Designing a minibinder against Death on curing protein from Actinomycetes

Target sequence: MRYLTAEEIISIGRRIVDENLNVRDFGLVASAAARPSTEAFGLDPYPTLPEKAAALLHSLTTSHPFTDGNKRVAFAVTDVFLKLNGARFDPAAEDELFATVLDIATHALDDVPAITKRIEPLIQAAN

Starting binder, 65 residues: MSIVEKIKIRFEEKSLKDGKKLSYEEAKKERKEAIKEAKESGASKEEIDELKEVLRFILFMVRLR

Predicted starting complex, target first:
């Protein structure tokens, strides 16, 4: 499993989304970066790639580590995380992915298991 | 710079960066025109497929604003 560092998340956001991306709270970027690899009581709370992606997407979308572009960075960074691990978001699932990110951002969808259920059918193997 | 690359840059600037920022619906129309322009300029199928994928991502970023 390949994980992204806080520094890599910021670099990806600046390269892909906004070259002027401004970090509001580096600690929140670092917390989001650590979430997919978190161990609790000797257990992996996010054992599958879709669960790890859901945790990352949720953390970046809702904790607002950037002054602007949090939804855009959250999606782009999570897609890069998937690609590093042999997968990607299905590009034909634009409407479903948009609705999911919006539901996370508005807290209509605020639970990692529920987010996993929404995104798992929207993830495909990458070439 | 290839015509496809020029089209990508112009679409991104018009959709995301200029002062009159297109709405999602306006950017969808601009994407269709950009693909039409690339085809009319003689871009290969491979170039058109690449352009479509890049423009889809940019349009999705417009939508998430």
């Amino acid at each position: 499993m390949r994980y992204l560092t806080a520094e890599e998340i910021i670099s990806i956001g600046r390269r892909i989304v906004d070259e002027n991306l401004n970090v509001r709270d580096f600690g929140l970027v670092a917390s989001a970066a650590a979430r997919p690899s978190t161990e609790a009581f000797g257990l992996d709370p996010y054992p599958t790639l879709p669960e790890k992606a859901a945790a990352l997407l949720h953390s970046l979308t809702t904790s607002h580590p950037f002054t602007d572009g949090n939804k855009r960075v959250a999606f782009a960074v999570t897609d890069v995380f998937l690609k590093l691990n042999g997968a990607r978001f299905d590009p034909a699932a634009e409407d479903e992915l948009f609705a999911t990110v919006l539901d996370i951002a508005t807290h209509a969808l605020d639970d990692v298991p529920a987010i996993t259920k929404r995104i798992e059918p929207l993830i495909q193997a990458a070439n | 710079m290839s015509i496809v690359e020029k089209i990508k840059i112009r679409f991104e600037e018009k959709s995301l960066k200029d002062g009159k920022k297109l709405s999602y619906e306006e950017a969808k129309k601009e994407r269709k025109e950009a693909i039409k322009e690339a085809k009319e300029s003689g871009a290969s199928k491979e170039e058109i497929d690449e352009l479509k994928e890049v423009l889809r991502f940019i349009l999705f970023m417009v939508r998430l604003r």

The site combines target helices with a nearby strand and loop, and the binder meets it mainly through helix 3. Binder F60 and L64 share a hydrophobic patch around target F75 and F98, while binder E53, R56 and R63 form salt bridges with target R88, E94 and D95, respectively.

All structures and binding effects are computed rather than measured, with a model scoring each interface. Each step applies its substitutions to the running best, initially the starting binder.

1. What does E40D/E53D/F60L do? Binder E40 in helix 2 has no lasting target contact, E53 pairs with target R88, and F60 rests against target F75, E94, L97 and F98. The score is essentially unchanged, so the starting binder stays. D53 keeps the salt bridge and adds target P91, while L60 meets the same neighbours as before, suggesting that an aromatic ring is optional there.

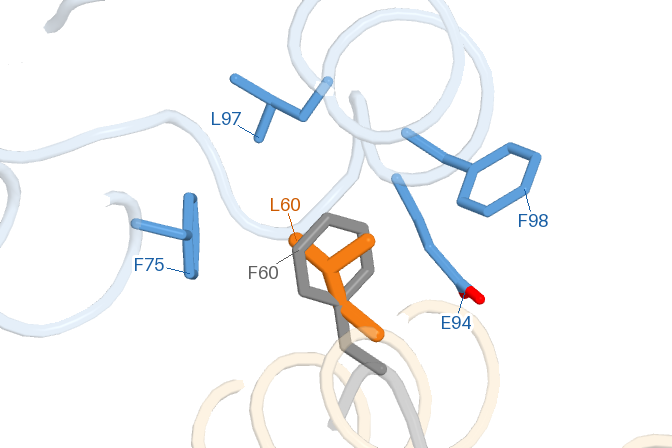
F60L beside target F75, E94, L97 and F98, with the old side chain gray, the new one orange and target residues blue. Throughout, dashed lines are the polar contacts of just the one model drawn; the text counts only contacts that most of the models share.

2. How does R56E/F57L/R63P fare? Binder R56 and R63 pair with target E94 and D95, and F57 leans on target I16. The variant is far inferior by the score and is dropped. The model cannot place it reliably. Plausibly, glutamate repels target E94, while proline removes a salt bridge and distorts helix 3.

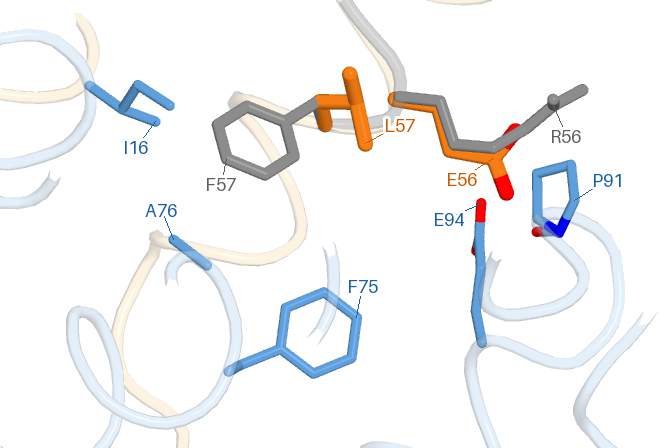
R56E and F57L laid onto the earlier pose, near target I16, F75, P91 and E94.

3. What about E53D/F57M/F60L, where the old residues meet target R88, I16 and the hydrophobic patch, respectively? This design is superior by the score and becomes the running best. M57 lies against target F75 and P91, and binder M61 picks up target I16. As in step 1, binder Y24 and R63 gain polar contacts with target E94. That step shares E53D/F60L, so flexible methionine probably makes the difference, although the two variants also differ at position 40.

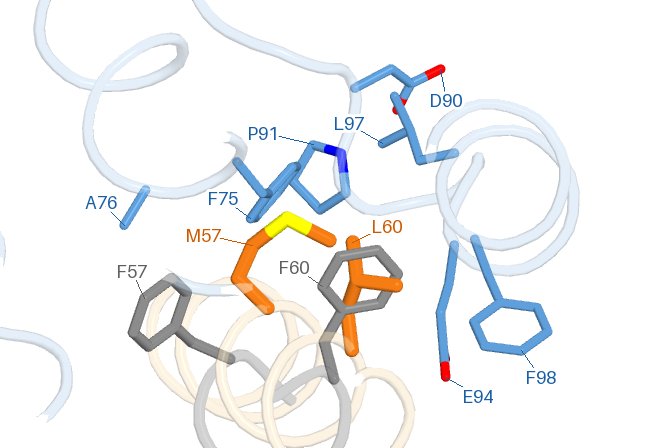
F60L and F57M among target F75, P91, E94, L97 and F98.

4. What follows from D53E/M61E/R65T? Binder D53 meets target R88 and P91, M61 touches target I16 and R72, and the terminal R65 also touches target R72. By the score, the result is much inferior, and it is set aside. The binder adopts a different pose: E61 forms a salt bridge with target R72, but E53 sits near the like-charged target D79 and T65 has no stable partner. Repulsion and lost packing may outweigh the new charge pair.

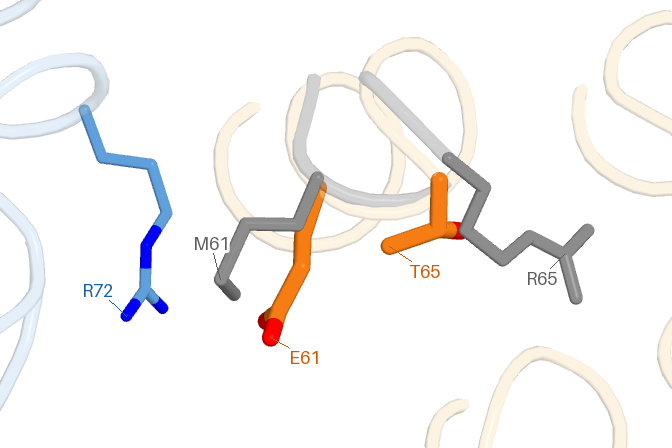
M61E and R65T near target R72, with the old binder laid onto the new pose.

5. Where does D53L/M61E/L64W lead? Binder D53 pairs with target R88, M61 spans target I16 and R72, and L64 nestles among target K71, R72, F98 and V101. It leads to a far inferior score, leaving the running best in place. No dependable pose emerges. Leucine cannot keep the salt bridge, glutamate may suit target I16 poorly, and tryptophan may be too bulky.

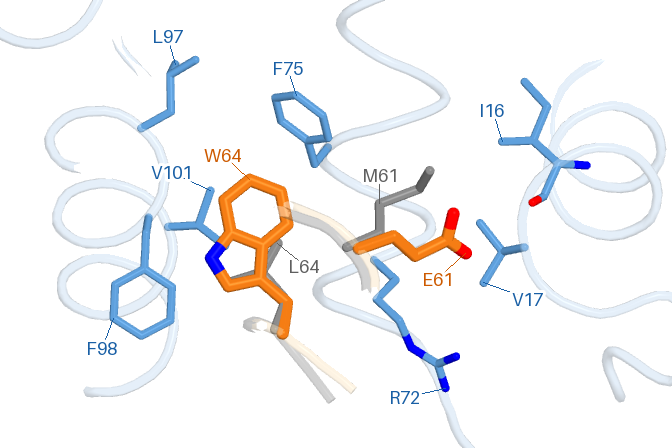
L64W and M61E laid onto the earlier pose, near target I16, R72, F98 and V101.

6. What happens with Y24H/R56V/M61H? Binder Y24 hydrogen-bonds to target E94 from helix 2, R56 pairs with that same glutamate, and M61 contacts target I16 and R72. The score marks this variant as greatly inferior, and it is discarded. Its placement is uncertain, but altering two partners of target E94 while making position 61 more polar could weaken both sides of the predicted interface.

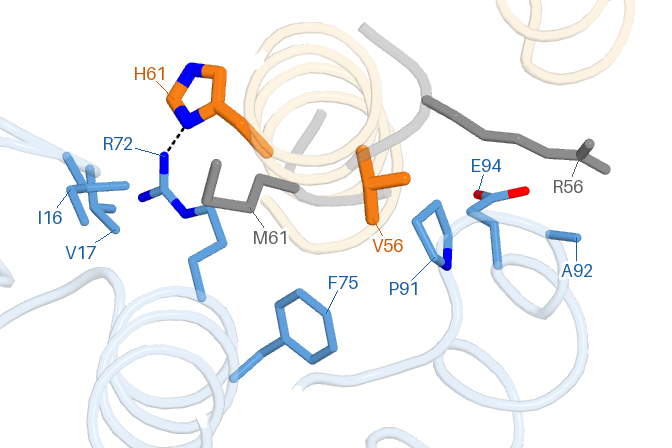
M61H and R56V with target I16, R72, A92 and E94.

7. How does the design respond to R56L/M61F/L64T? Binder R56 lies along target A92 and E94, M61 along target I16 and R72, and L64 beside target F98 and V101. It comes out far inferior by the score and is not kept. With no trustworthy pose, the reasons are guesses: position 56 loses its charge, and threonine offers less hydrophobic surface than leucine and favors helices less.

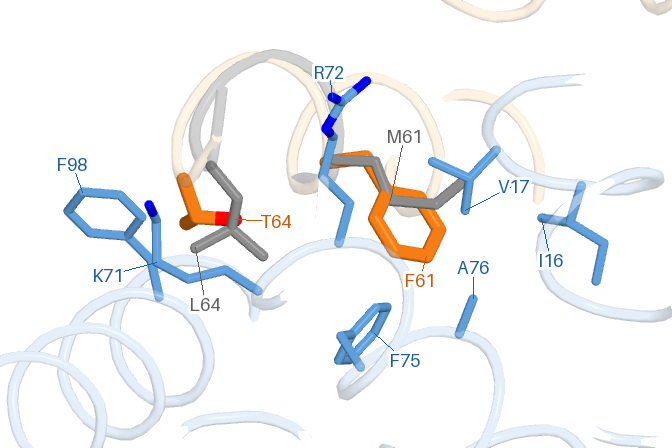
L64T and M61F laid onto the earlier pose, near target I16, K71, R72 and F98.

8. What is the effect of S15A/M57F/R63K? Binder S15 in helix 1 has no regular target partner, M57 touches target F75 and P91, and R63 bridges target E94 and D95. The variant is inferior by the score, so the step 3 design stands. F57 additionally reaches target D79, F89 and D90, but K63 keeps only the salt bridge to target D95, and binder R56 loses its packing against target E94. The ring's wider reach may not repay these losses.

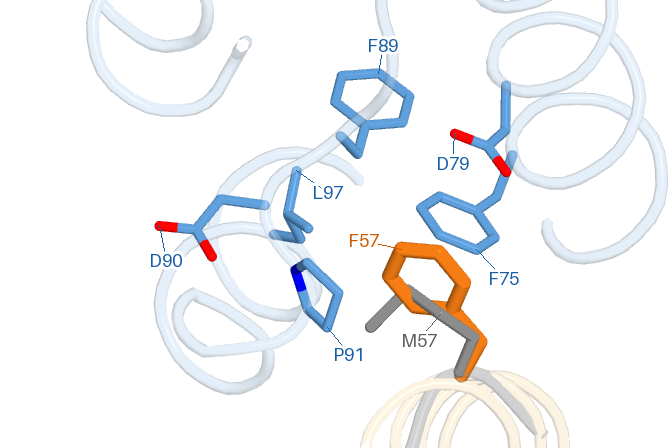
M57F among target F75, D79, F89, D90 and P91.

9. What comes of E12D/L16Q/D18G, in helix 1 and the following loop? Binder L16 only grazes target I16, V17 and R72, while E12 and D18 make no persistent contact. The result is far superior by the score, and all three substitutions enter the running best. Q16 hydrogen-bonds to the backbone of target I16 and rests on target R72, while D12 just brushes target I16. Binder K17 gains contact with target V17, and the L64 backbone regains a hydrogen bond to target K71. Glutamine's amide plausibly provides a second anchor and glycine may let the loop settle, but their effects are not separated.

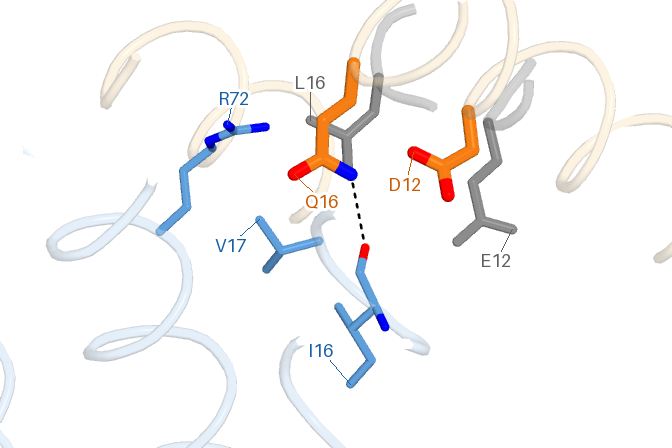
L16Q and E12D beside target I16, V17 and R72.

10. How does D12S/Y24S/R63M compare? Binder D12 skims target I16, Y24 hydrogen-bonds to target E94, and R63 pairs with target E94 and D95 while lying on F98. It is much inferior by the score and goes no further. M63 retains only target F98, and neither serine holds a contact. Binder R31 finds target E94, but Q16 and K17 lose their hydrogen bonds to the backbone of target I16 and R15. The cost probably reflects polar contacts lost in both regions.

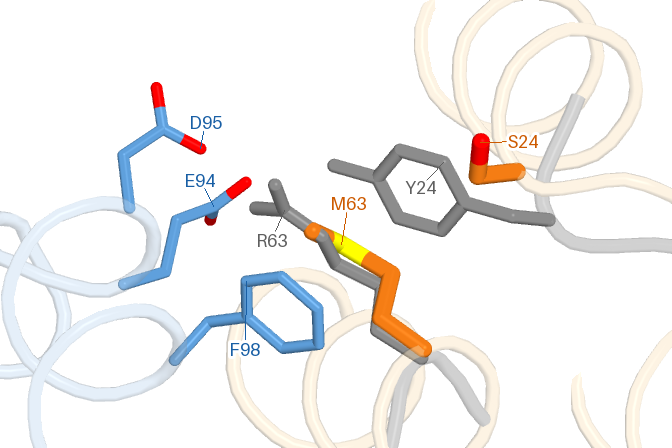
R63M and Y24S with target E94, D95 and F98.

11. What if the substitutions are M57R/R63A/R65N? Binder M57 sits against target F75 and P91, R63 against target E94, D95 and F98, and R65 against target R72. A far inferior score leaves the step 9 design in place. The model settles on no clear arrangement. Arginine at 57 would bring charge to a nonpolar surface, and alanine at 63 cannot form salt bridges, so either could contribute.

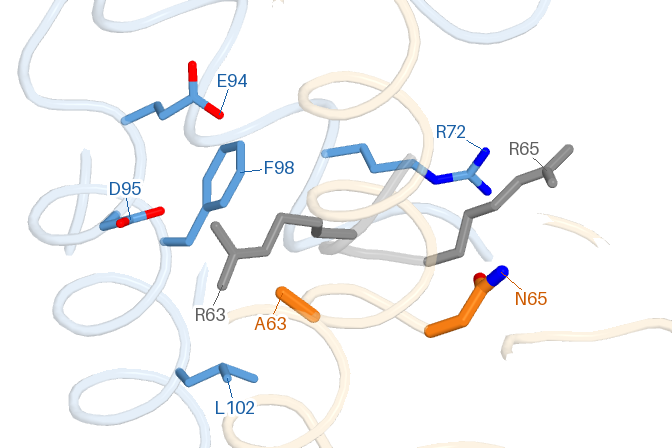
R63A and R65N with target R72, E94, D95 and F98.

12. What does L59N/L64Y/R65S bring? Binder L59 lightly touches target E94, L64 fits among target K71, R72, F98 and V101, and R65 leans on target R72. The variant proves greatly inferior by the score and is dropped. Its pose is unresolved. Tyrosine may crowd the space that leucine fills, and asparagine may make helix 3 less stable.

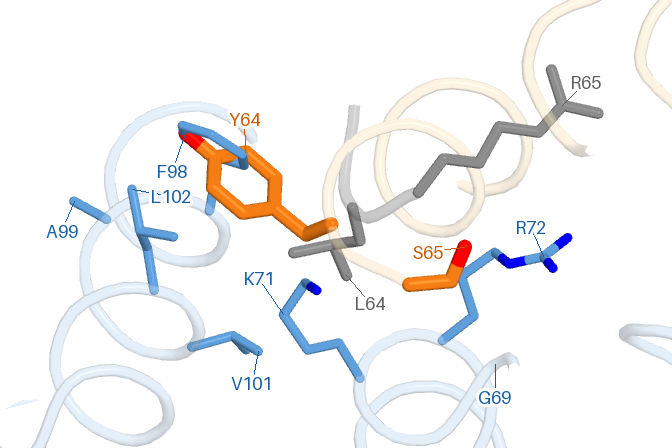
L64Y and R65S laid onto the earlier pose, near target K71, R72, F98 and V101.

13. And L60R/L64P/R65K? Binder L60 and L64 cover the hydrophobic patch around target F98, with R65 next to target R72. By the score this is far inferior, so the running best holds. No reliable contacts can be read. Burying arginine among hydrophobic residues is likely to be costly, and proline lacks the backbone hydrogen needed to continue the helix normally.

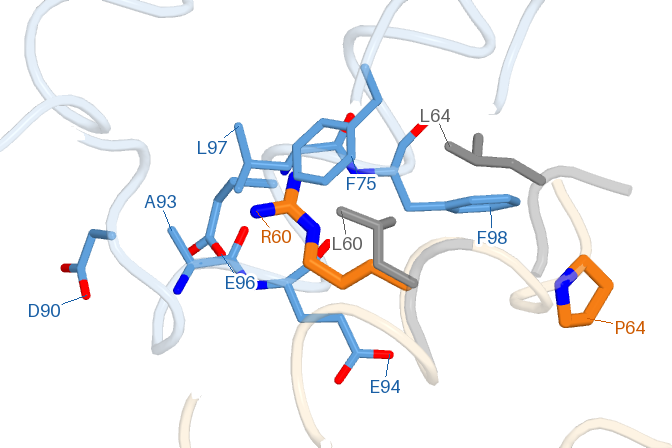
L60R and L64P laid onto the earlier pose, near target F75, E94, L97 and F98.

14. How does V4A/Q16L/M57F turn out? Binder V4 in helix 1 has no sustained target contact, Q16 bonds to the backbone of target I16, and M57 meets target F75 and P91. The design is much inferior by the score and is set aside. L16 makes only glancing contacts, while F57 adds target D79 and F89. Leucine's side chain cannot hydrogen-bond, which fits the reading of step 9, though phenylalanine at 57 may share the blame, as step 8 suggests.

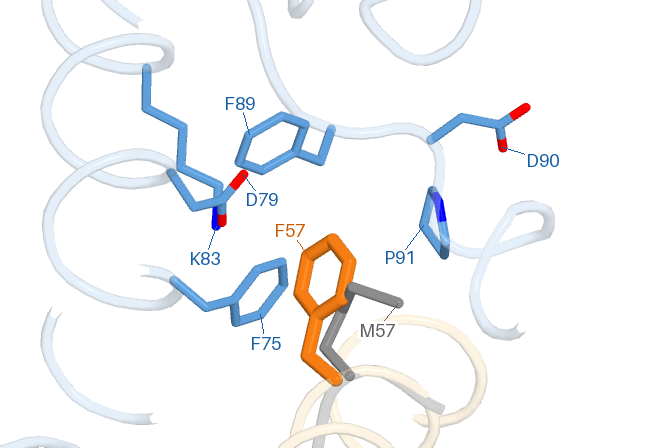
M57F beside target F75, D79, F89 and P91.

15. What results from Q16V/R56H/M61F? Binder Q16 and M61 both engage target I16 and R72, and R56 lies against target P91 and E94. The score is far inferior, and nothing carries forward. H56 hydrogen-bonds to target E94, and F61 spreads over target I16, V17, R72 and F75. However, V16 loses hold, binder K17 lets go of target R15 and V17, and L64 loses its bond to target K71. Broader packing apparently fails to replace those hydrogen bonds.

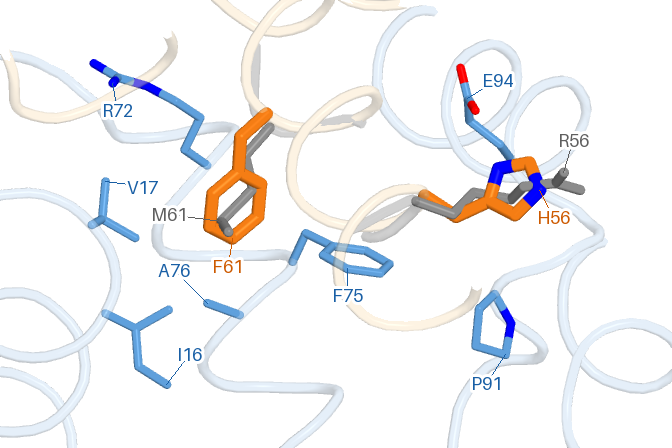
M61F and R56H among target I16, V17, R72, F75, P91 and E94.

16. What does the model make of R56K/M57F/R63H? Binder R56 and M57 flank target P91, and R63 pairs with target E94 and D95. It finds the variant greatly inferior by the score, and the running best remains. There is no credible pose to explain why. Histidine is shorter than arginine and mostly uncharged, so it may serve the acidic pair poorly, but the other substitutions could matter too.

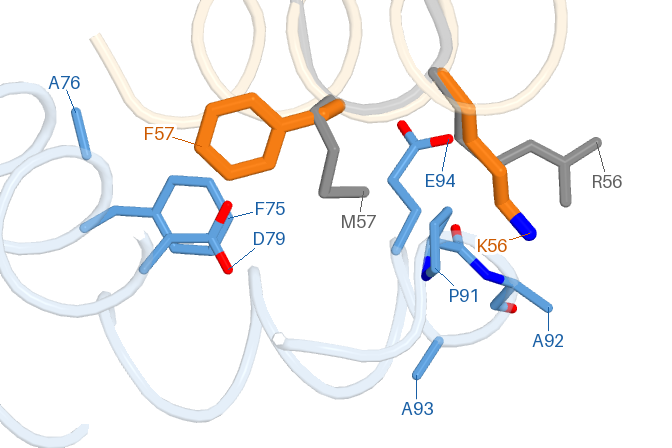
M57F and R56K laid onto the earlier pose, near target F75, D79, P91 and E94.

17. How does Q16E/L60V/R63W perform? Binder Q16 bonds to the backbone of target I16, L60 occupies the hydrophobic patch, and R63 meets target E94, D95 and F98. It is far inferior by the score and is not adopted. Its position on the target is unclear. Glutamate lacks glutamine's hydrogen-bond donor, valine has less reach than leucine, and tryptophan has no charge, and any of these may contribute.

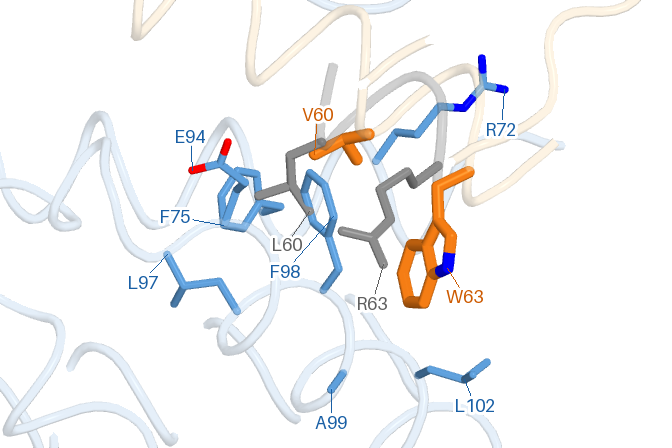
R63W and L60V with target F75, E94, L97 and F98.

The overall best is the step 9 design, E12D/L16Q/D18G/E53D/F57M/F60L, which is far superior to the start by the score.

Final sequence: MSIVEKIKIRFDEKSQKGGKKLSYEEAKKERKEAIKEAKESGASKEEIDELKDVLRMILLMVRLR

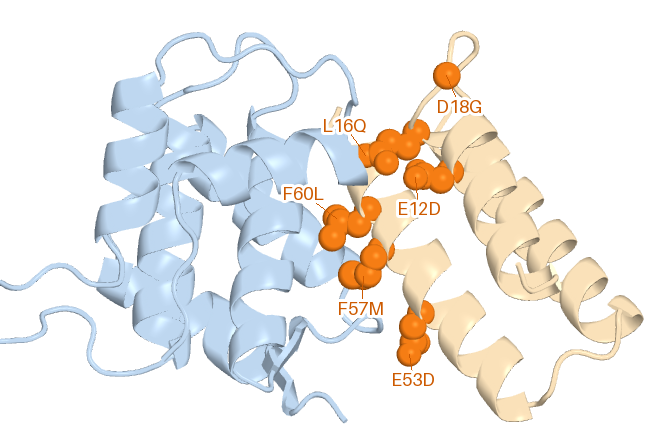
The final complex, with the target pale blue, the binder pale orange and side chains that differ from the start as orange spheres.

The predictions favor a binder whose helix 3 presents medium-sized hydrophobic side chains: M57 against target F75 and P91, L60 and L64 around target F98, and M61 against target I16 and R72. Phenylalanine also appears tolerated at 60. Around this core they favor complementary polar residues, with an acid at binder 53 for target R88, binder Y24 and R56 beside target E94, and binder R63 spanning target E94 and D95. They also favor a second anchor, where binder Q16 and K17 hydrogen-bond to the backbone of target I16 and R15.

Because the substitutions come in groups, the cautions are inferences. The predictions disfavor designs with charges in the hydrophobic core, proline in helix 3, aromatic rings at binder 57, 61 or 64, or replacements for binder Q16, R56, R63 or R65. Touching more of this target does not by itself improve predicted binding, especially when hydrogen bonds or salt bridges are lost in exchange.